# Side-chain changes in a nanobody against a Mesorhizobium cupin protein

The target is a cupin domain-containing protein from an unclassified Mesorhizobium.

Target sequence: MEIQEEAMSGDPFNFISFDEGVQRIRGAWGQSGKAYNPDRVMTSRDEDVLRTIDSLKISGMENGFEKWHLPVYFAKEESQGAQFFITKAEPNAKVREHSHKDGDAMRFIVSGSVIYNGKELVGGDWMFVPKDVPYALDVGPNGAIMCYCYPCCCVPR

Starting nanobody, numbered sequentially along the chain: QVQLQESGGGLVQAGGSLRLSCAVSGSTGTFGLMGWYRQAPGKQREFVASITLGEDPDYRDSVKGRFTISRDNAKNTVYLQMNSLKPEDTAVYYCNALRLNKALKGGFEDYWGQGTQVTVSS

This is the structural model for those sequences.
């Protein structure tokens, strides 16, 4: 038999829905003994936040990449929600061509640089990445730290 | 091996009630989150309700006030009480359980049941 399955390469974590991402964040807090409490200022330096972030490191990343799901999300309306990821990339790494099926996203360059279509993006620059549009990146010679923001799609809750 | 088994589904008239249960077997640890998703024909799977180990619940907006999630941590069991059922609640309901997998370095074990059919007739 040769029904050619369409092979879909991708990060296993990136196939989850917005709601599944919310529940992973809630589970990470629940596993560490704290409830998710969005009614306070939180920082990446708070001890409970630091312990929770370890639970949300993405497994299976390609060599030269580390990625974390931040342990916060916007819990307003489903159409106004957002989730965030930090990616740390080693110098000269290459992000092969791929697309995102979960919705539109923003990528902010926090430090270092990436090259997209011959243009260097440095700290303070950003990319808008529409749903299903393929793209590739080269990481600059000093590496990069990036933040992805995935706003909620209009999925009824 | 960890297995999730749903029960309590069936056919019910609109306005009726059902109580779903999901028992975890083969577990050697606790689950930081347990919950329910559902999938109607031709639709994507959607979140229904979840509850943390500390018993903090979350609900899809369309079921708030009608559904109540609870868990019995001693039995590794999660329950979904579904009241005031509507035809749009018709779906296969799947149990889900999450816990930290130390071997995956920062990952979760993500377990799913086989599903139980809920049919709400008008």
């Amino acid at each position: 038999m040769e029904i050619q399955e369409e092979a879909m390469s991708g990060d296993p974590f990136n196939f989850i829905s917005f709601d599944e991402g919310v529940q992973r964040i809630r589970g990470a807090w629940g596993q560490s003994g704290k409830a998710y409490n969005p009614d306070r200022v939180m920082t990446s330096r708070d001890e409970d936040v630091l312990r929770t972030i370890d639970s949300l490191k993405i497994s299976g990343m390609e060599n030269g990449f580390e990625k974390w799901h931040l342990p916060v999300y916007f819990a307003k309306e489903e159409s106004q929600g957002a989730q965030f990821f930090i990616t740390k990339a080693e110098p000269n790494a290459k992000v092969r061509e791929h697309s995102h099926k979960d919705g539109d996203a923003m990528r902010f360059i926090v430090s270092g640089s990436v090259i997209y279509n011959g243009k260097e993006l440095v700290g303070g620059d950003w990319m808008f990445v529409p749903k299903d549009v393929p793209y590739a990146l080269d990481v600059g010679p000093n590496g990069a730290i990036m933040c992805y923001c995935y706003p909620c799609c209009c999925v009824p809750r | 091996q960890v297995q999730l088994q749903e029960s309590g589904g069936g056919l019910v008239q609109a306005g009726g009630s059902l109580r779903l249960s999901c028992a975890v077997s083969g577990s050697t640890g606790t689950f930081g989150l347990m919950g329910w998703y559902r999938q109607a024909p031709g639709k994507q799977r959607e979140f229904v309700a979840s509850i943390t180990l500390g018993e903090d619940p979350d609900y899809r907006d369309s079921v708030k006030g009608r559904f109540t999630i609870s868990r019995d941590n001693a039995k590794n069991t999660v329950y979904l009480q579904m009241n005031s059922l509507k035809p749009e609640d018709t779906a296969v309901y799947y149990c889900n359980a999450l816990r930290l997998n130390k071997a995956l370095k920062g990952g979760f074990e993500d377990y799913w049941g086989q599903g139980t059919q809920v049919t709400v007739s008008s």

All structures and binding changes here are computed predictions, not measurements.

Round 1. By the model's reckoning, changing the nanobody's Leu33 to Ser, Thr52 to Tyr and Leu53 to Asn gives a much weaker binder than the starting design, which remains the incumbent. Leu33, in CDR1, normally rests against the target's helical residues Gln23, Arg26 and Gly27. In CDR2, Thr52 meets target Arg26 and Leu53 grazes Gly30. The variant has no reliable pose, and the three effects cannot be separated.

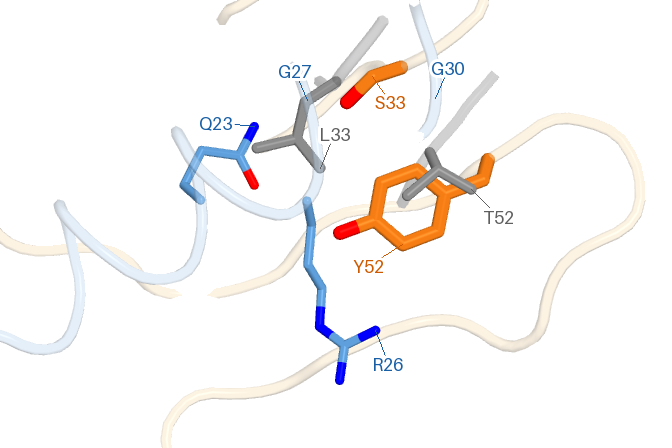
Leu33 to Ser and Thr52 to Tyr near target Gln23, Arg26, Gly27 and Gly30, with old side chains gray, new ones orange and target residues blue. These views use one predicted model apiece and draw its polar contacts as dashes; the description keeps to bonds found in a majority of the models.

Round 2. What is modeled here is Gly32 to Ala with Leu100 to Tyr, and it appears to enhance binding. The pose shifts, and both positions trade backbone hydrogen bonds to target Gln31 for packing. Ala32 lies against target Gly27 and Gln31, while Tyr100, in CDR3, keeps leucine's contacts with Gln31 and Ser55. The larger side chains may cover the helix better, though neither can be credited alone. The variant becomes the incumbent.

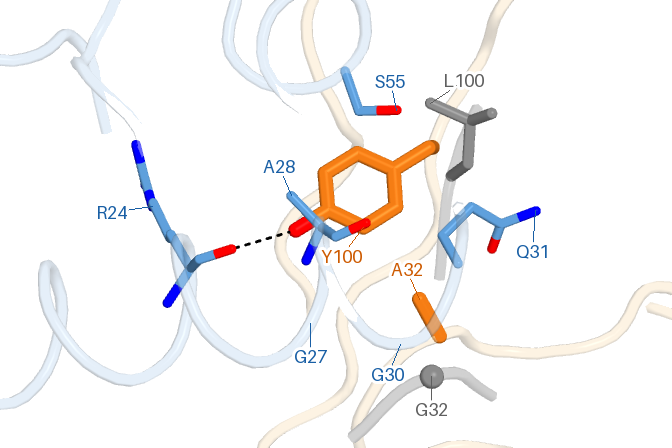
Leu100 to Tyr and Gly32 to Ala beside target Gly27, Ala28, Gln31 and Ser55.

Round 3. Computed for Thr28 to Ser, Leu53 to Ile and Asp58 to Phe: weaker binding than the incumbent's. Position 28 makes no lasting contact either way, and Ile53 only brushes target Gly30 and Gln31. In CDR2, Phe58 still lies against target Arg26 but cannot make aspartate's hydrogen bond to Gln23. The pose shifts and the nanobody's Ser50 loses its bond to Arg26, so lost polar contacts are a plausible cost.

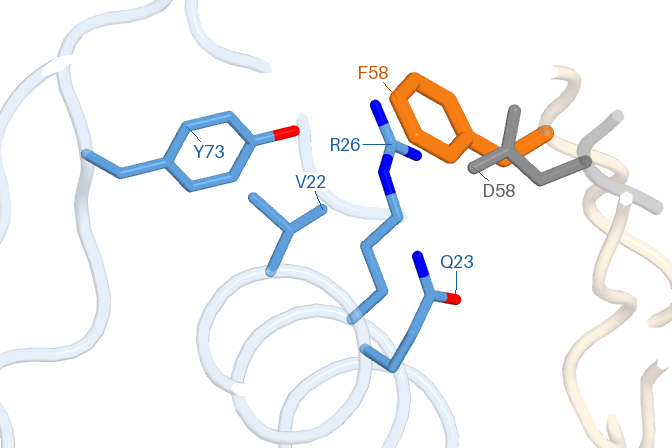
Asp58 to Phe with target Val22, Gln23, Arg26 and Tyr73.

Round 4. The variant with Asp56 to Ser and Asp58 to Val is, by the model's reckoning, a much weaker binder. In the incumbent, Asp56 holds target Arg26 through a salt bridge and a backbone hydrogen bond, while Asp58 bonds to Gln23. No dependable pose emerges. Removing both negative charges beside an arginine is a likely cause.

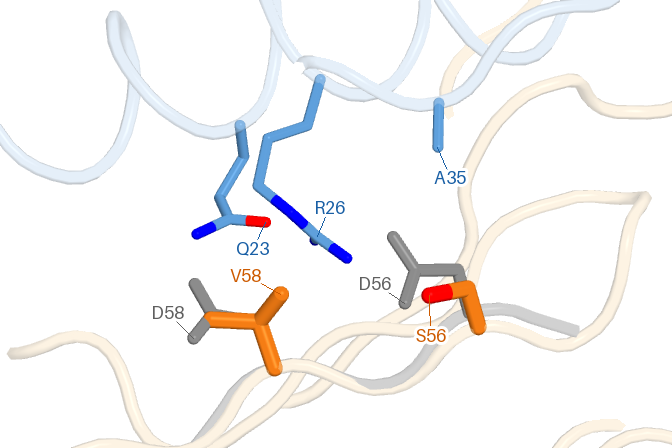
Asp56 to Ser and Asp58 to Val, laid onto the earlier pose near target Gln23, Arg26 and Ala35.

Round 5. Leu33 to Tyr with Ser50 to Asn is modeled next, and it appears to impair binding. The nanobody sits differently, with Tyr33 bonding to the backbone of target Arg26 and touching Gly30. Asn50, in CDR2, makes no lasting contact, whereas serine bonded to target Gln23 and Arg26. The new hydrogen bond apparently does not repay what the pair gives up.

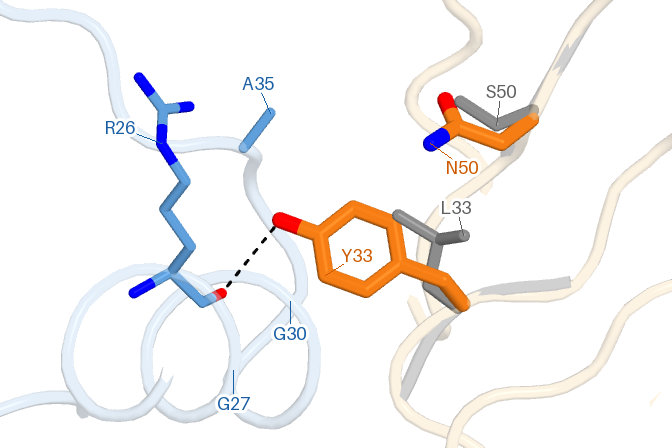
Leu33 to Tyr and Ser50 to Asn near target Arg26, Gly27 and Gly30, with the old binder laid onto the new pose.

Round 6. Computed for Leu33 to Ser, Gly107 to Ala and Asp110 to Asn: much weaker binding. The model cannot place the variant with confidence. Besides shrinking position 33, these changes alter two CDR3 contacts. Gly107 pairs backbone to backbone with target Lys57, and Asp110 forms a salt bridge with target Arg24 that neutral asparagine cannot reproduce. Any of the three could contribute.

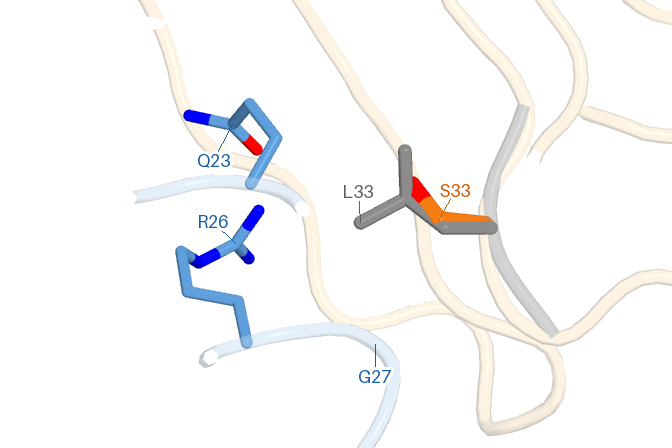
Leu33 to Ser, laid onto the earlier pose beside target Gln23, Arg26 and Gly27.

Round 7. By the model's reckoning, Asp58 to Phe alone makes a weaker binder than the incumbent. The ring settles against target Val22 and Arg26, at the price of the hydrogen bond to Gln23. As the pose shifts, the nanobody's Ser50 and the backbone of its Asp56 also lose their hydrogen bonds to Arg26. In this setting, the added packing seems worth less than the polar network it disturbs.

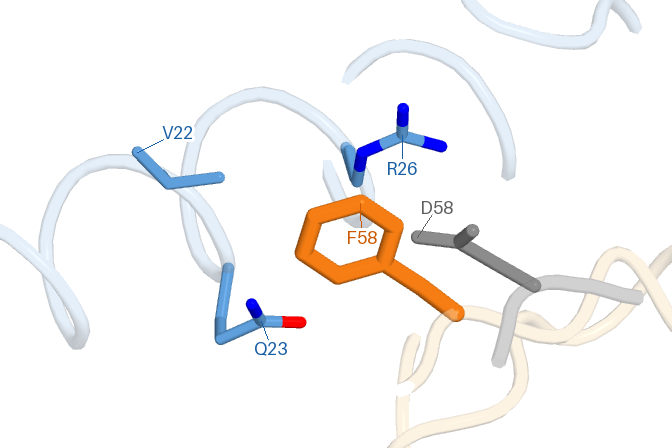
Asp58 to Phe beside target Val22, Gln23 and Arg26.

Round 8. The modeled change is Leu53 to Ile, and it appears to enhance binding. Leucine has no persistent target contact here, and isoleucine just reaches target Gly30 and Gln31. So light a touch hardly explains the gain, although a side chain branched nearer the backbone might steady CDR2. Ile53 joins Ala32 and Tyr100 in the incumbent.

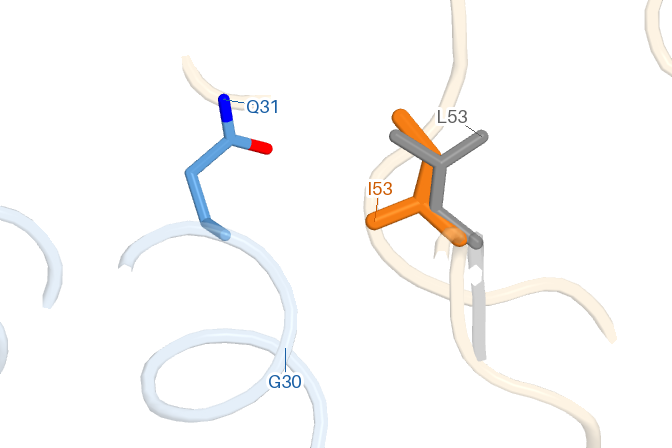
Leu53 to Ile near target Gly30 and Gln31.

Round 9. Computed for Asp58 to Phe, now alongside Ile53: much weaker binding. Again the ring meets target Val22 and Arg26, the bond to Gln23 disappears, and the nanobody's Ser50 lets go of Arg26. The shifted pose also brings framework Asp61 close to target Glu78. Repulsion between these acids may add to the penalty.

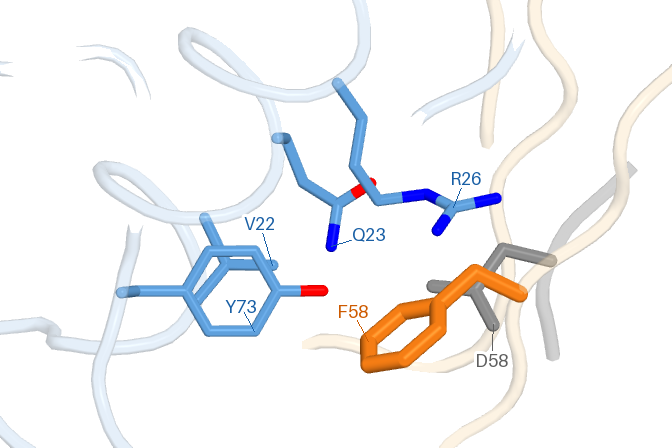
Asp58 to Phe among target Val22, Gln23, Arg26 and Tyr73.

Round 10. Leu33 to Ser on its own gives, by the model's reckoning, a much weaker binder. Leucine's contacts with target Gln23, Arg26 and Gly27 give way to no trustworthy pose at all. Glycine leaves a helix surface open to close packing, and serine is probably too short and polar to cover it. This change could by itself account for rounds 1 and 6, though that does not clear its companions.

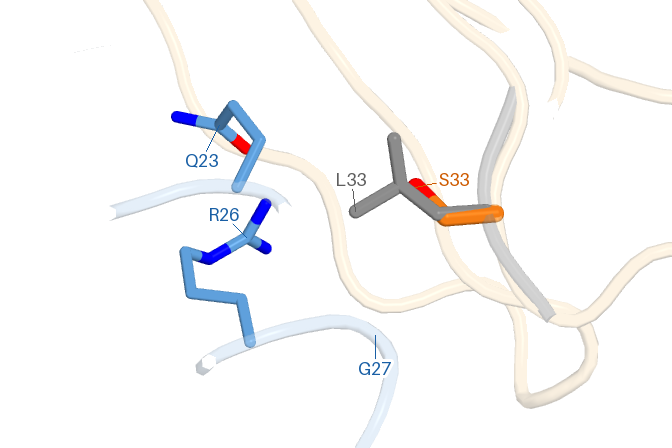
Leu33 to Ser, overlaid on the earlier pose with target Gln23, Arg26 and Gly27.

Round 11. What is modeled in this case is Thr30 to Asp, Asp58 to Phe and Phe108 to Ile, and it appears to enhance binding. Position 30, in CDR1, has no stable contact before or after. Phe58 rests on target Arg26, while Ile108, in CDR3, keeps target Arg24 but gives up phenylalanine's contacts with Gly27, Ala28 and Ser55.

Elsewhere, framework Arg60 gains a salt bridge with target Glu78, Thr52 moves from target Arg26 to Gly30, and Ser50 and the Asp56 backbone lose their bonds to Arg26. The new bridge may help, but no single change can be credited. Since Phe58 alone is predicted to hurt, its effect probably depends on its companions. All three changes enter the incumbent.

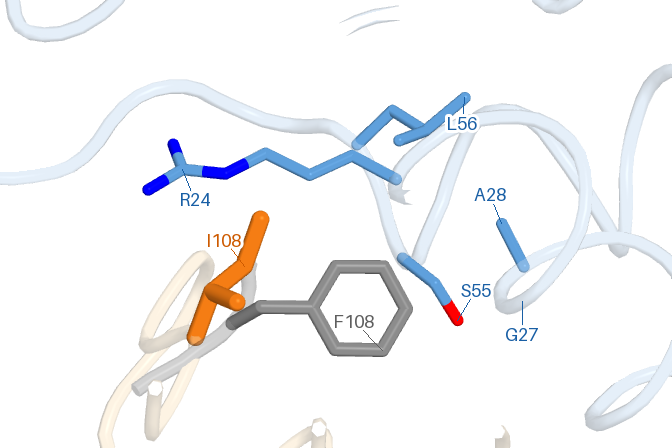
Phe108 to Ile near target Arg24, Gly27, Ala28 and Ser55.

Round 12. Computed for Thr52 to Val and Tyr100 to Arg: much weaker binding. By now Tyr100 hydrogen-bonds to the backbone of target Arg24 and Ala28 and lies against Gly27, Ala28, Gln31 and Ser55. A flexible, charged arginine is unlikely to reproduce that fit. Valine also removes the hydroxyl of Thr52, which sits by target Gly30. With no credible pose, the blame cannot be divided.

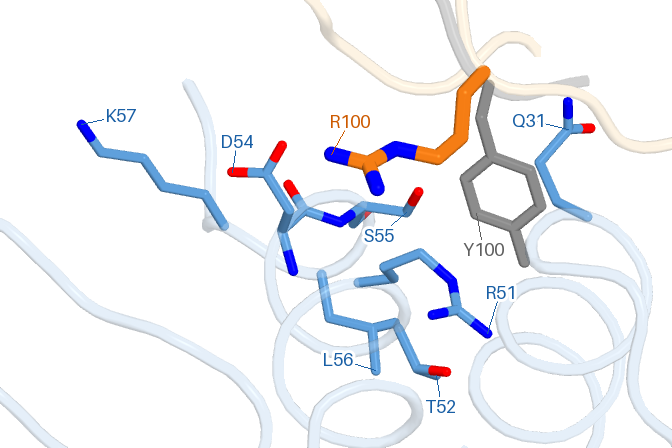
Tyr100 to Arg, laid onto the earlier pose near target Gln31, Asp54, Ser55 and Lys57.

Round 13. By the model's reckoning, the Phe58 to Leu variant is a much weaker binder. Leucine leaves target Arg26 for Asp19, Glu20 and Gln23 as the pose shifts. The nanobody's Thr52 and Ile53 gain contacts, but Leu33 loses target Arg26 and Gly27, and framework Tyr37 loses Glu20. A flat ring can lie along arginine in a way leucine cannot, which may hold this incumbent in register.

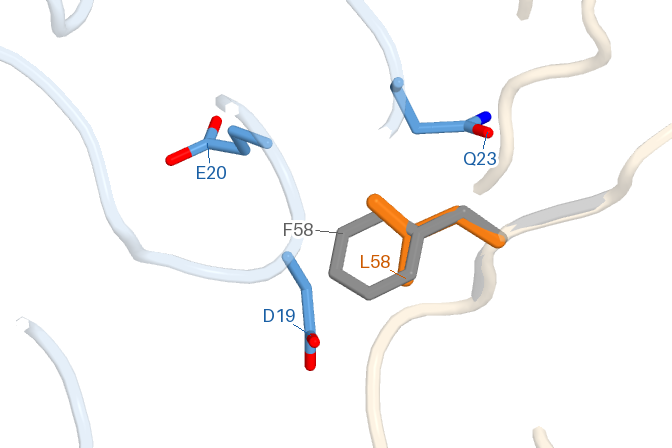
Phe58 to Leu near target Asp19, Glu20 and Gln23, with the old binder laid onto the new pose.

Round 14. Asp56 to Tyr is the change modeled, and it appears to impair binding severely. Aspartate forms a salt bridge with target Arg26 and touches Ala35, whereas the tyrosine variant finds no convincing pose. Together with round 4, this suggests that the negative charge matters, although the ring's bulk could also interfere.

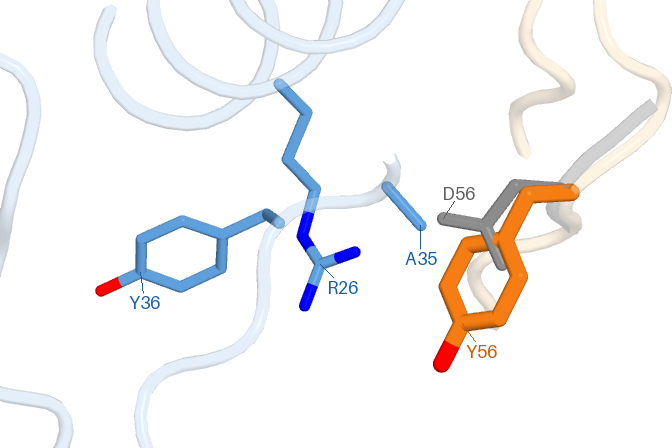
Asp56 to Tyr, laid onto the earlier pose beside target Arg26, Ala35 and Tyr36.

Round 15. Computed for Phe58 to Val and Leu98 to Phe: much weaker binding. Val58 abandons target Arg26 for Asp19 and Gln23, and Phe98, in CDR3, keeps target Arg24 but loses Gln23. In the shifted pose, the nanobody's Tyr37 gains a hydrogen bond to target Glu20, yet Leu33 again slips off Arg26 and Gly27. The resemblance to round 13 points toward position 58, without excluding a cost from Phe98.

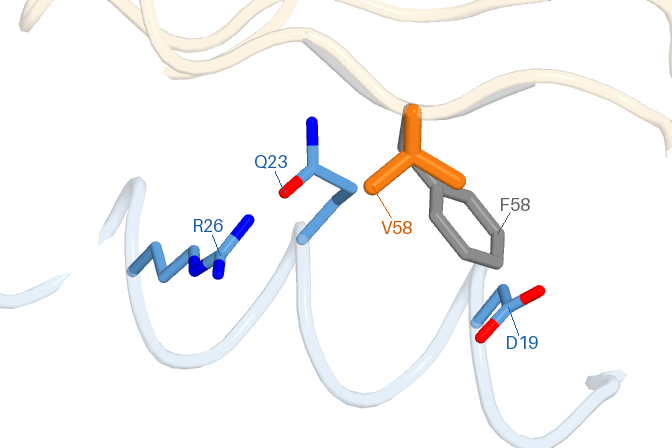
Phe58 to Val near target Asp19, Gln23 and Arg26, with the old binder laid onto the new pose.

Round 16. By the model's reckoning, Ser50 to Asn alone yields a much weaker binder. Serine hydrogen-bonds to target Gln23, and the variant cannot be placed reliably. Asparagine can form hydrogen bonds too, but it makes no lasting contact in round 5 either, so size and geometry probably matter as much as polarity.

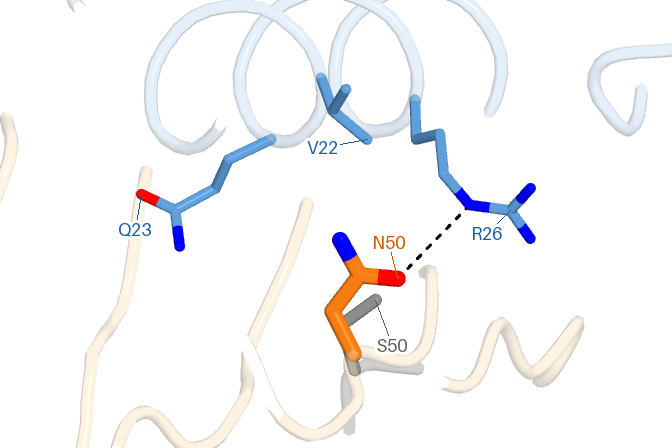
Ser50 to Asn beside target Val22, Gln23 and Arg26.

Round 17. Here the model is given Leu33 to Asp with Gly107 to Ser, and the pair appears to impair binding greatly. No well-defined pose results. Gly107 only skims target Ser59, which makes position 33 the likelier culprit. Even with target Arg26 nearby, a carboxylate seems a poor substitute for leucine's nonpolar surface.

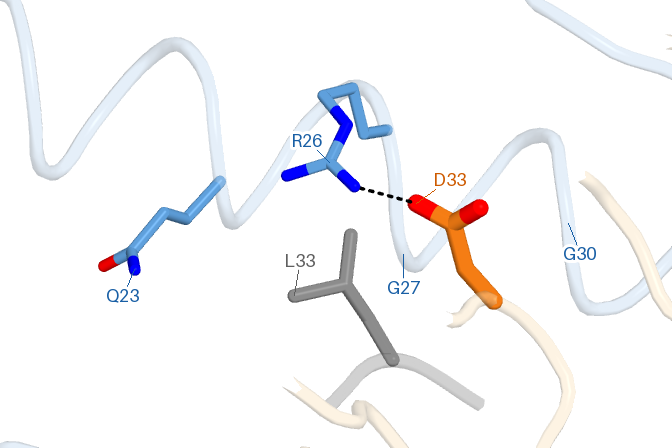
Leu33 to Asp near target Gln23, Arg26, Gly27 and Gly30.

Round 18. Computed for Ser50 to Gly, Leu98 to Gly and Asp110 to Ala: much weaker binding. The changes strip away the hydroxyl that bonds to target Gln23, the side chain lying on Gln23 and Arg24, and the charge that pairs with Arg24. The pose becomes too uncertain to interpret, and the individual costs remain unknown.

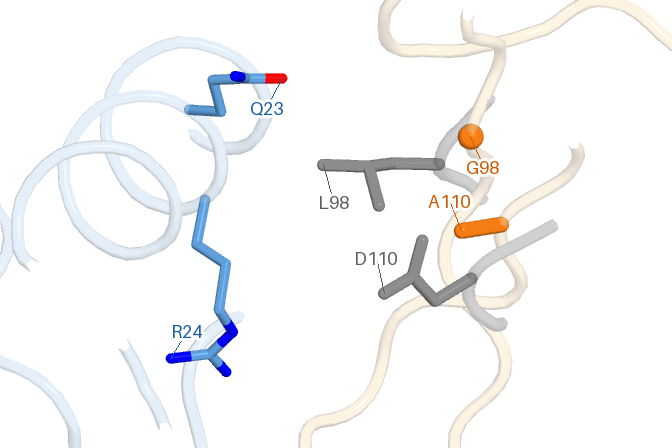
Leu98 to Gly and Asp110 to Ala beside target Gln23 and Arg24.

The best design is the incumbent from round 11, which carries Asp30, Ala32, Ile53, Phe58, Tyr100 and Ile108. It is predicted to bind far better than the starting nanobody, with moderate confidence in the modeled interface.

Final sequence: QVQLQESGGGLVQAGGSLRLSCAVSGSTGDFALMGWYRQAPGKQREFVASITIGEDPFYRDSVKGRFTISRDNAKNTVYLQMNSLKPEDTAVYYCNALRYNKALKGGIEDYWGQGTQVTVSS

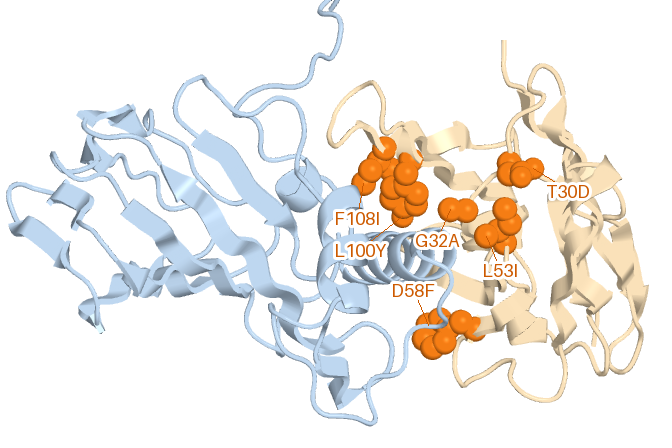
The whole final complex, with the target pale blue, the binder pale orange and the side chains that differ from the start as orange spheres.

The predictions favor a binder that covers the target's helical stretch from Asp19 to Gln31 and meets its arginines with acids. The clearest preferences, each backed by a single change, are for nonpolar Leu33 over target Gln23, Arg26 and Gly27, small polar Ser50 toward Gln23, and acidic Asp56 against Arg26. Isoleucine is also preferred to leucine at nanobody position 53, for reasons the contacts leave unclear.

Evidence from combined changes supports Ala32 and aromatic Tyr100 around target Gln31, and Leu98 and acidic Asp110 at target Arg24. Framework Tyr37, Phe47 and Arg60 contact target Glu20, Asp19 and Glu78 respectively, but are never varied. Position 58 depends on context: the predictions prefer aspartate in the earlier designs, but accept phenylalanine against target Arg26 when Asp30 and Ile108 come with it.

The predictions argue against small polar residues at nanobody position 33, asparagine at 50, loss of the acid at 56, and aliphatic replacements for Phe58. They also discourage accepting new contacts at the cost of pulling Leu33 away from target Arg26 and Gly27.